# Editing a helical minibinder against a bacterial cupin

An arginine projects from a β-strand at a site otherwise built mostly of loops, several of them containing proline or glycine. The site belongs to a bacterial cupin, and the binder is a helical miniprotein of 91 residues.

Target sequence: MAKKIDSPSKVECVGNKPKIIQEYIGLVNSQTTDLSIAQMDSPGGWSEPGQRPEFDEYTLVLNGRLKVETEDEIIYVNKGEAIITYSGEWVRYSTPEKDGAQYVAVCMPAFRPETAHRDDPAVL

Starting binder: MSVKELLSKVKDPTAREEFEEAGEALYEAADKAIAKGLIKSESELRSYFTTQVKNFKYFFDYEFKDKGISKEDMKLAKEYLDNLYEDYINR

This is the structural model for those sequences.
């Protein structure tokens, strides 16, 4: 039987500017463990620390441009484009353009804060 | 000391600019959240600022690691962040 999700749960994130992550499907909002789906609205000039997640992440950019830094390269993902980032690989996201970006991220398995493995300034 | 005075004492110009931008973005985000009814009380507003300032401190410790910024500049900048809520509600 189909299950409608009427509204997202808000998830807080770390960065240089406030950003709200709206999780529609996942552990918190729908008790889904196999994957999560969240919409991100990042302001212009937003950035966060890097991470080495225990999940694969599939990102579709709906508006603006997402900058994705890996150990080997910098990749720009424009409106209408997508990127896959793999479990165990270091990645850092930012939206340096004035208009920021809107994008949808699917994590497999579902996102958990403890599986993101965000870079820790106290260890570095 | 006012938030303007605290920030003016930060000698590193990049740090001064980035912390100022963070504060401005926080005020703008708070204004929008209140206008949309997402923050409905002083308690919720204080909690929102507390969480965002904690996140800023984490991020800026990360961002400025190994950039040669003085301990005094970081102390002043973090004090600036700690005073944002009181500045916001008294503007």
């Amino acid at each position: 039987m189909a299950k409608k999700i009427d509204s997202p749960s808000k998830v807080e994130c770390v960065g240089n500017k406030p950003k709200i992550i709206q999780e529609y499907i996942g552990l918190v909002n729908s008790q889904t463990t196999d994957l999560s789906i969240a919409q991100m609205d990042s302001p212009g000039g937003w950035s966060e620390p890097g991470q080495r997640p225990e999940f694969d992440e599939y990102t579709l950019v709906l508006n603006g441009r997402l900058k994705v830094e890996t150990e080997d390269e910098i990749i720009y993902v424009n409106k209408g484009e997508a990127i896959i980032t793999y479990s165990g690989e270091w990645v850092r996201y930012s939206t340096p353009e004035k208009d920021g970006a809107q994008y949808v991220a699917v994590c497999m398995p579902a996102f958990r804060p403890e599986t993101a493995h965000r870079d820790d300034p106290a260890v570095l | 000391m006012s938030v303007k005075e605290l920030l003016s004492k930060v000698k590193d110009p990049t740090a001064r600019e980035e912390f100022e931008e963070a504060g401005e973005a926080l005020y703008e985000a708070a204004d929008k959240a209140i206008a949309k009814g997402l923050i409905k009380s002083e308690s919720e507003l204080r909690s929102y600022f507390t969480t965002q300032v904690k996140n800023f401190k984490y991020f800026f410790d990360y961002e400025f690691k190994d950039k040669g910024i003085s301990k005094e500049d970081m102390k002043l900048a973090k004090e600036y962040l700690d005073n944002l809520y009181e500045d916001y509600i008294n503007r």

All structures and effects on binding described here are computed estimates, and none has been measured.

The starting binder lays helix 3 across the target's E12–P18 loop, its S47–G50 segment, the arginine R92 and the tail from D119 to L124. Helix 2 adds contacts with target K17 and P18. Each design is made from, and compared with, the best so far, called the reference.

## F56N

Against the reference, F56N is predicted to leave a far poorer binder. The helix 3 phenylalanine rests against target N16, K17 and P18, whereas the asparagine variant cannot be placed reliably. A small polar amide probably cannot replace the nonpolar cover given to this loop.

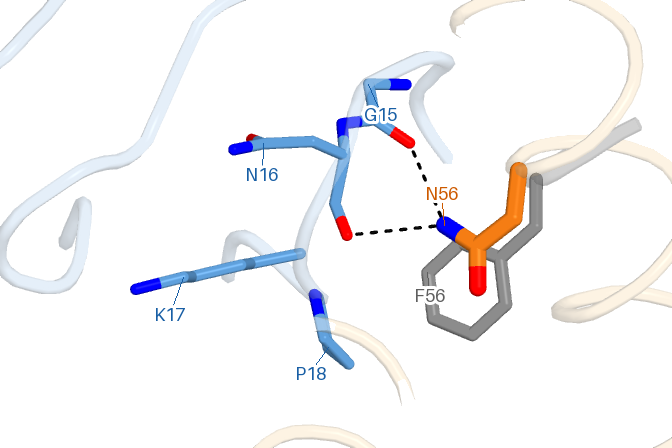
F56N beside target N16, K17 and P18, with the old side chain gray, the new one orange and target residues blue. Each close-up shows one of several predicted models, with close polar atoms joined by dashes; the discussion ignores those that don't recur across predictions.

## K9M

The computed verdict on K9M is binding essentially unaffected. Neither lysine nor methionine at this helix 1 position keeps contact with the target, which presumably explains why the charge is dispensable. The edit is not kept.

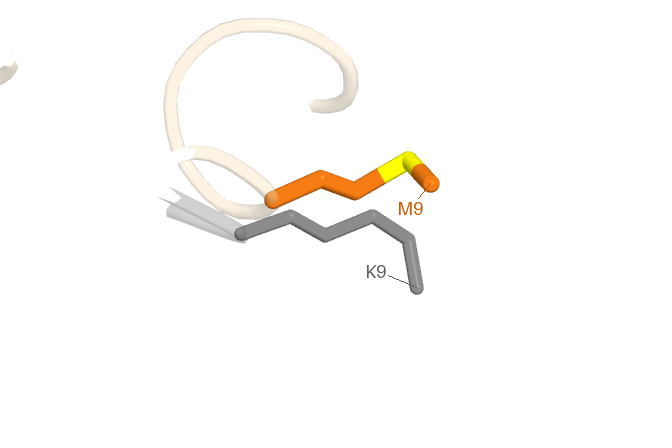
K9M, with no target residue near enough to draw.

## F59Y

In the F59Y variant, the binder's modelled hold on the target is stronger. The helix 3 ring still lies against target G15, N16, S47, E48 and P49, and the residue now hydrogen-bonds to S47 and R92. The added hydroxyl appears to suit the polar edge of this surface without disturbing the ring's fit. This design becomes the reference.

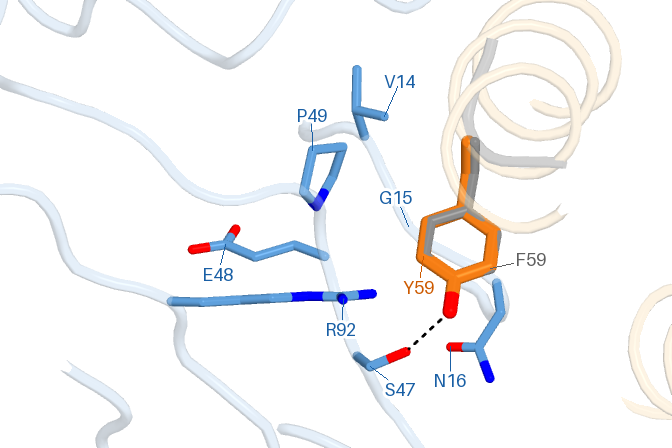
F59Y among target G15, N16, S47, P49 and R92.

## F56Y, Y59V and F60L

Together, F56Y, Y59V and F60L are predicted to make a much poorer binder. All three original rings touch target N16, and the variant has no dependable bound arrangement. Valine lacks the reach and hydroxyl of binder Y59, a plausible cause, although the edits cannot be separated.

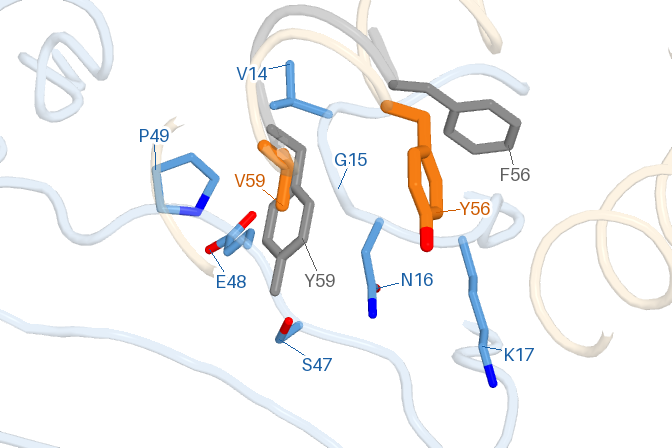
Y59V and F56Y near target G15, N16, K17 and S47.

## Y58L, Y59W and K65Y

For Y58L, Y59W and K65Y, the prediction is far poorer binding. Leucine keeps only target V14, giving up the tyrosine's contacts with P49, R118, D119 and P121. Tryptophan retains the hydrogen bond to S47 but not to R92, and binder Y65 loses the lysine's bonds to the P121 and A122 backbone. Binder E63 also loses its salt bridge with R92. The damage may be cumulative.

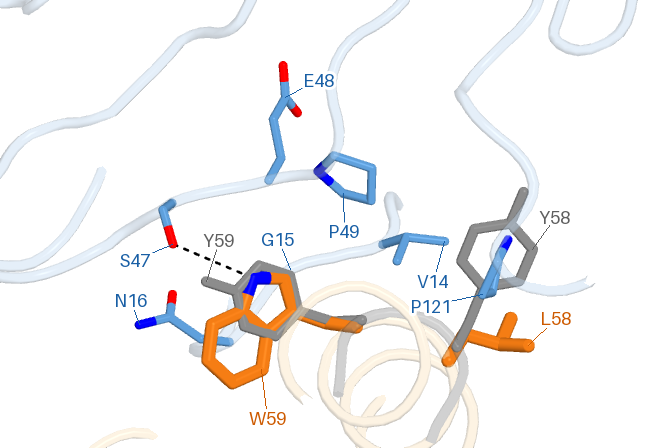
Y59W and Y58L near target V14, N16, S47, P49 and P121.

## A25R, Y48E and E63Q

With A25R, Y48E and E63Q, the expected hold is much weaker. Binder R25 reaches target P18 as well as K17, and binder E48 gains a salt bridge with target K10, but neutral Q63 gives up the one with R92. Losing that pair, or placing a positive charge beside K17, may outweigh the gains.

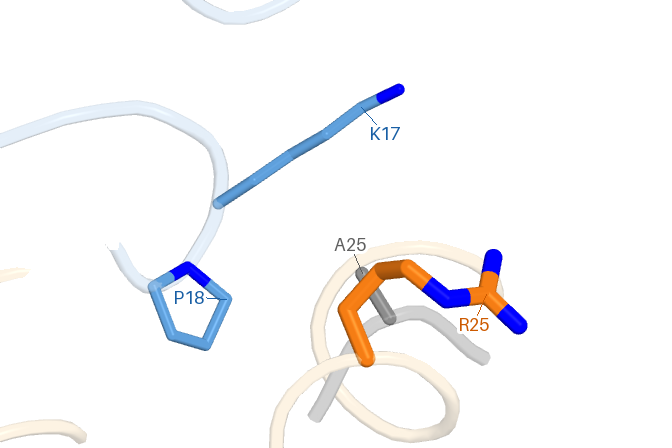
A25R beside target K17 and P18.

## Y58M

Y58M is predicted to leave binding about level with the reference. Methionine on helix 3 keeps target V14 but loses P49, R118, P121 and the hydrogen bond to the D119 backbone. The contacts do not explain this tolerance, which makes the similar losses with Y58L a doubtful explanation for that earlier result. Tyrosine stays.

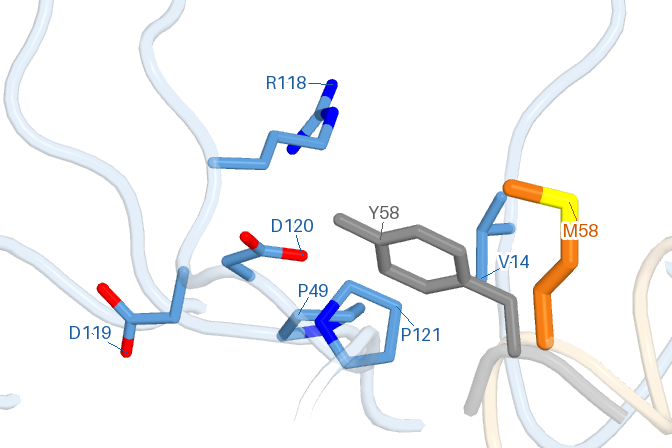
Y58M near target V14, P49, D119 and P121.

## Y58K, Y59D and F60L

Y58K, Y59D and F60L yield far poorer predicted binding, with no well-defined complex. Three rings that covered target V14–N16 and P49 are removed, and two are replaced by charges. Aspartate near target E48 could be unfavorable, though it is not tested alone.

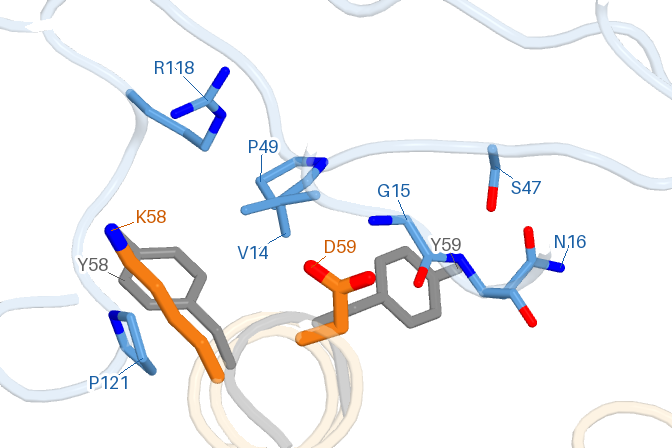
Y59D and Y58K laid onto the reference pose, near target V14, N16, S47 and P49.

## M1L, S41T and F56M

In the variant carrying M1L, S41T and F56M, the computed hold is stronger. Binder positions 1 and 41 lie in loops without lasting target contact. Methionine touches target N16, K17 and P18 as phenylalanine did, while binder N55 settles against C13 and binder Y59 loses its hydrogen bond to S47. A flexible nonpolar chain may follow the loop more closely, but no edit can be credited individually. All three enter the reference.

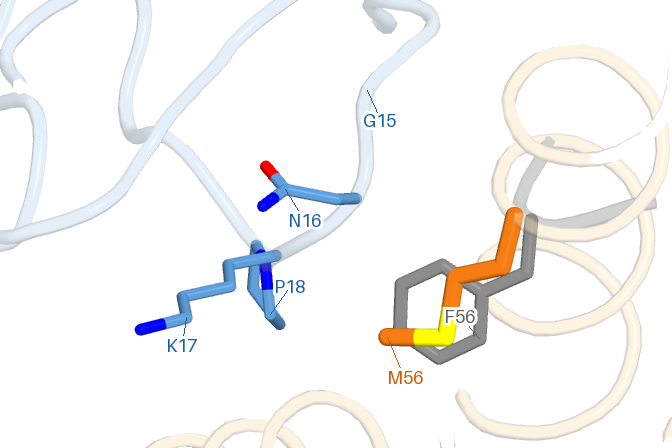
F56M against target N16, K17 and P18.

## A29W, M56Y and K65N

Relative to this reference, A29W, M56Y and K65N are predicted to give a far poorer binder. Tryptophan on helix 2 still touches target P18, but binder Y56 no longer does, and binder N65 loses the hydrogen bond to the P121 backbone. Two enlarged side chains may crowd the loop around P18.

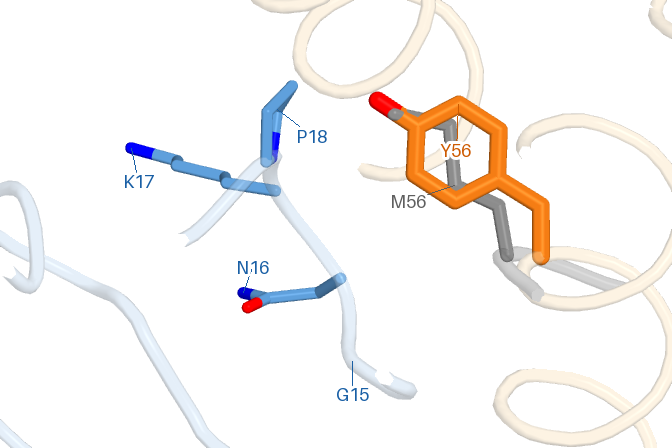
M56Y near target N16, K17 and P18.

## N55L

The modelled result of N55L is little change in binding. Leucine on helix 3 forfeits a hydrogen bond to the target C13 backbone but lies against E12, C13 and V14. Nonpolar contact may compensate, as may new salt bridges from binder E21 and K32 to target K17 and D41. Asparagine is retained.

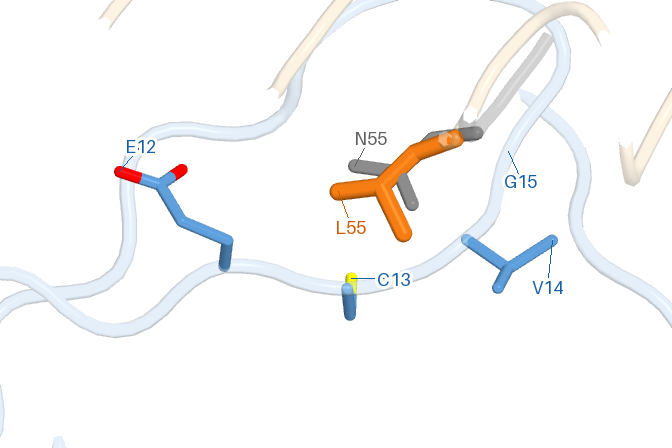
N55L along target E12, C13 and V14.

## D61R

With D61R, the binder's predicted hold is weaker. Both residues touch target P121 from helix 3, and the only contact lost is between binder N55 and target C13. The contacts explain little, although charge reversal might be unfavorable near a tail that carries R118.

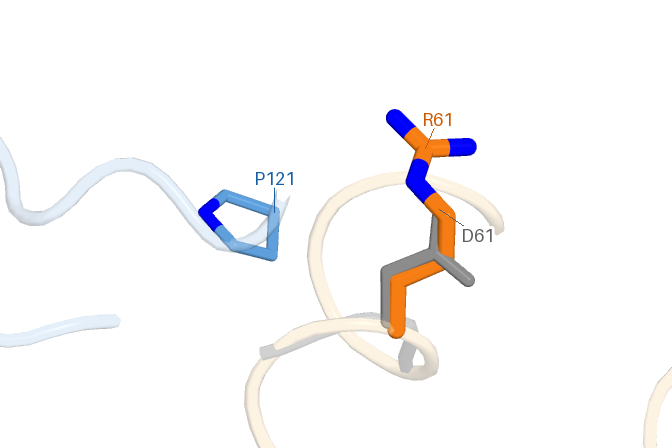
D61R beside target P121.

## A25S, Y59D and D61E

A25S, Y59D and D61E are expected to leave a far poorer binder, and its position on the target becomes uncertain. The edits facing target K17 and P121 are conservative. Suspicion therefore falls on Y59D, which removes the ring spanning G15 to P49, but its effect is not isolated.

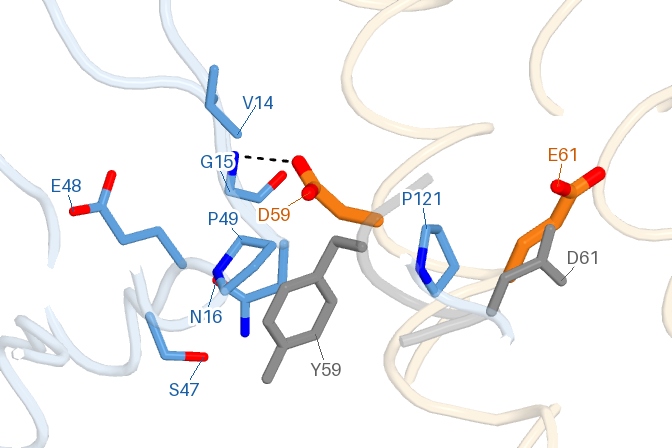
Y59D and D61E near target N16, S47, E48, P49 and P121.

## A22T, F60M and Y62R

A22T, F60M and Y62R bring a large drop in computed binding. Binder Y62 touches target P49, R92, P121 and L124 and hydrogen-bonds to D119 and the G50 backbone, whereas arginine reaches only P121 and A122. The binder shifts, its M60 leaving target N16 and its T22 meeting K17. Loss of the tyrosine's bridge between loop and tail may drive the movement.

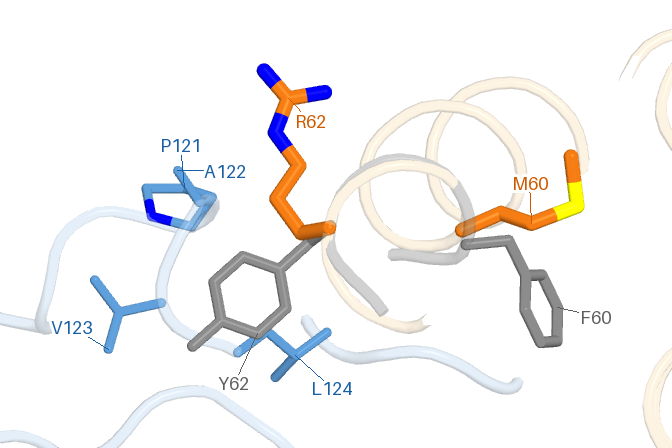
Y62R and F60M near target P121, A122 and L124, with the old binder laid onto the new pose.

## Y59R

In the Y59R variant, the predicted hold is far weaker, and no convincing placement emerges. Arginine can donate hydrogen bonds, but it replaces the aromatic ring over target G15, N16 and P49 and brings a positive charge near R92. Since phenylalanine also serves here, the ring seems to be the main requirement.

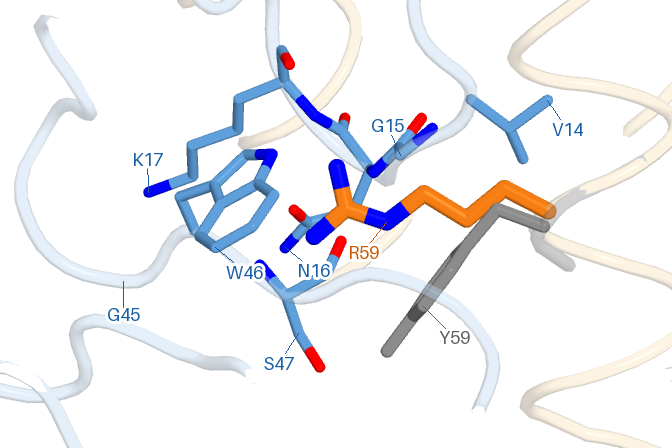
Y59R laid onto the reference pose, near target G15, N16, W46 and S47.

## A25L

A25L alone is predicted to make the binder far poorer. Alanine on helix 2 sits against target K17, while the leucine variant has no reliable docking geometry. There is probably too little room for a larger side chain, which could also bear on the earlier A25R design.

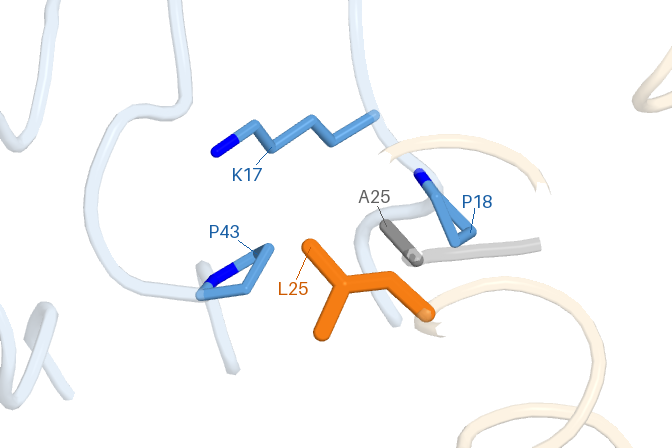
A25L near target K17, P18 and P43.

## N55T, D61F and Y62Q

The forecast for N55T, D61F and Y62Q is much poorer binding, without a trustworthy complex. The replaced residues engage the target's C13 backbone, P121 and the surface between G50 and D119. Glutamine lacks the broad face of tyrosine, and β-branched threonine may destabilize helix 3, so either could contribute.

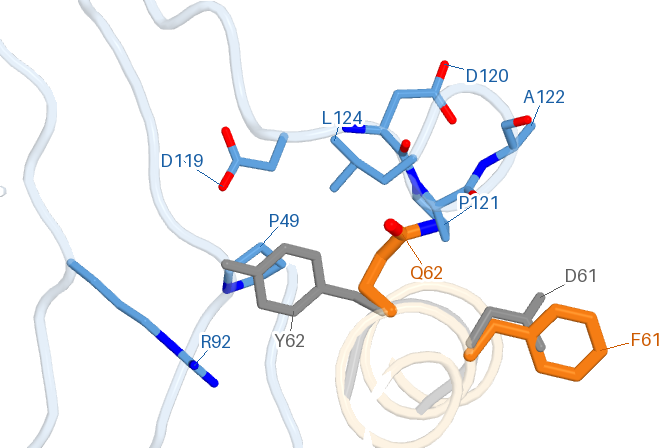
Y62Q and D61F laid onto the reference pose, near target P49, R92, D119 and P121.

## L26W, Y48L and Y62H

With L26W, Y48L and Y62H, the modelled hold is much weaker. Binder W26 makes fuller contact with target P18, but binder Q52 and M56 lose theirs, and L48 stays clear of the target. Histidine keeps only P121, apparently too short to reproduce tyrosine's bonds to G50 and D119. Crowding at P18 and the lost bridge may both matter.

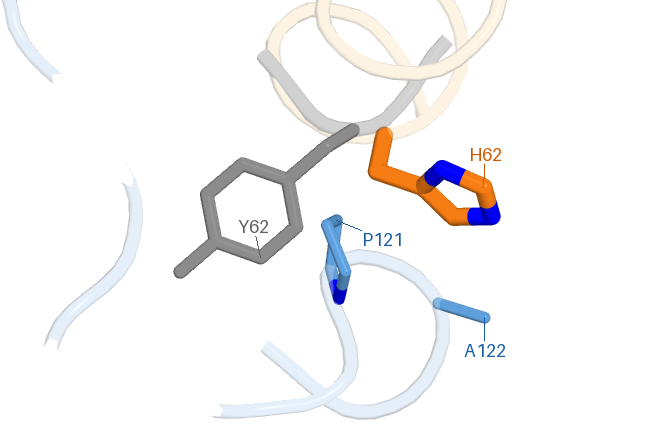
Y62H near target P121 and A122, with the old binder laid onto the new pose.

## What the target favors

The best design carries M1L, S41T, F56M and F59Y. It is predicted to bind far better than the starting binder, through a confidently modelled interface.

Final binder: LSVKELLSKVKDPTAREEFEEAGEALYEAADKAIAKGLIKTESELRSYFTTQVKNMKYYFDYEFKDKGISKEDMKLAKEYLDNLYEDYINR

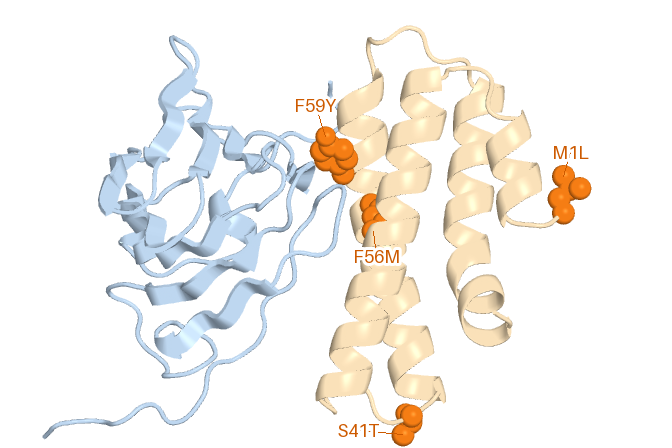
The final complex, with the target pale blue, the binder pale orange and side chains that differ from the start as orange spheres.

The predictions favor an interface carried by binder positions 56, 59 and 62 on helix 3. Position 56 suits methionine or phenylalanine against target N16–P18. Position 59 suits an aromatic ring between G15 and P49, preferably tyrosine, although its hydrogen bonds do not persist in the final model. Position 62 appears to need tyrosine to link G50 with D119, though it is only ever changed alongside other residues.

Around this core, the models favor alanine at binder position 25 and aspartate over arginine at 61, and they are consistent with keeping F60 against target N16 and E63 paired with target R92. Position 55 tolerates leucine and position 58 methionine, without predicted gain. The changes to avoid are a small polar residue at 56, a charge at 59, added bulk facing target K17 and P18, and removal of several interface rings at once.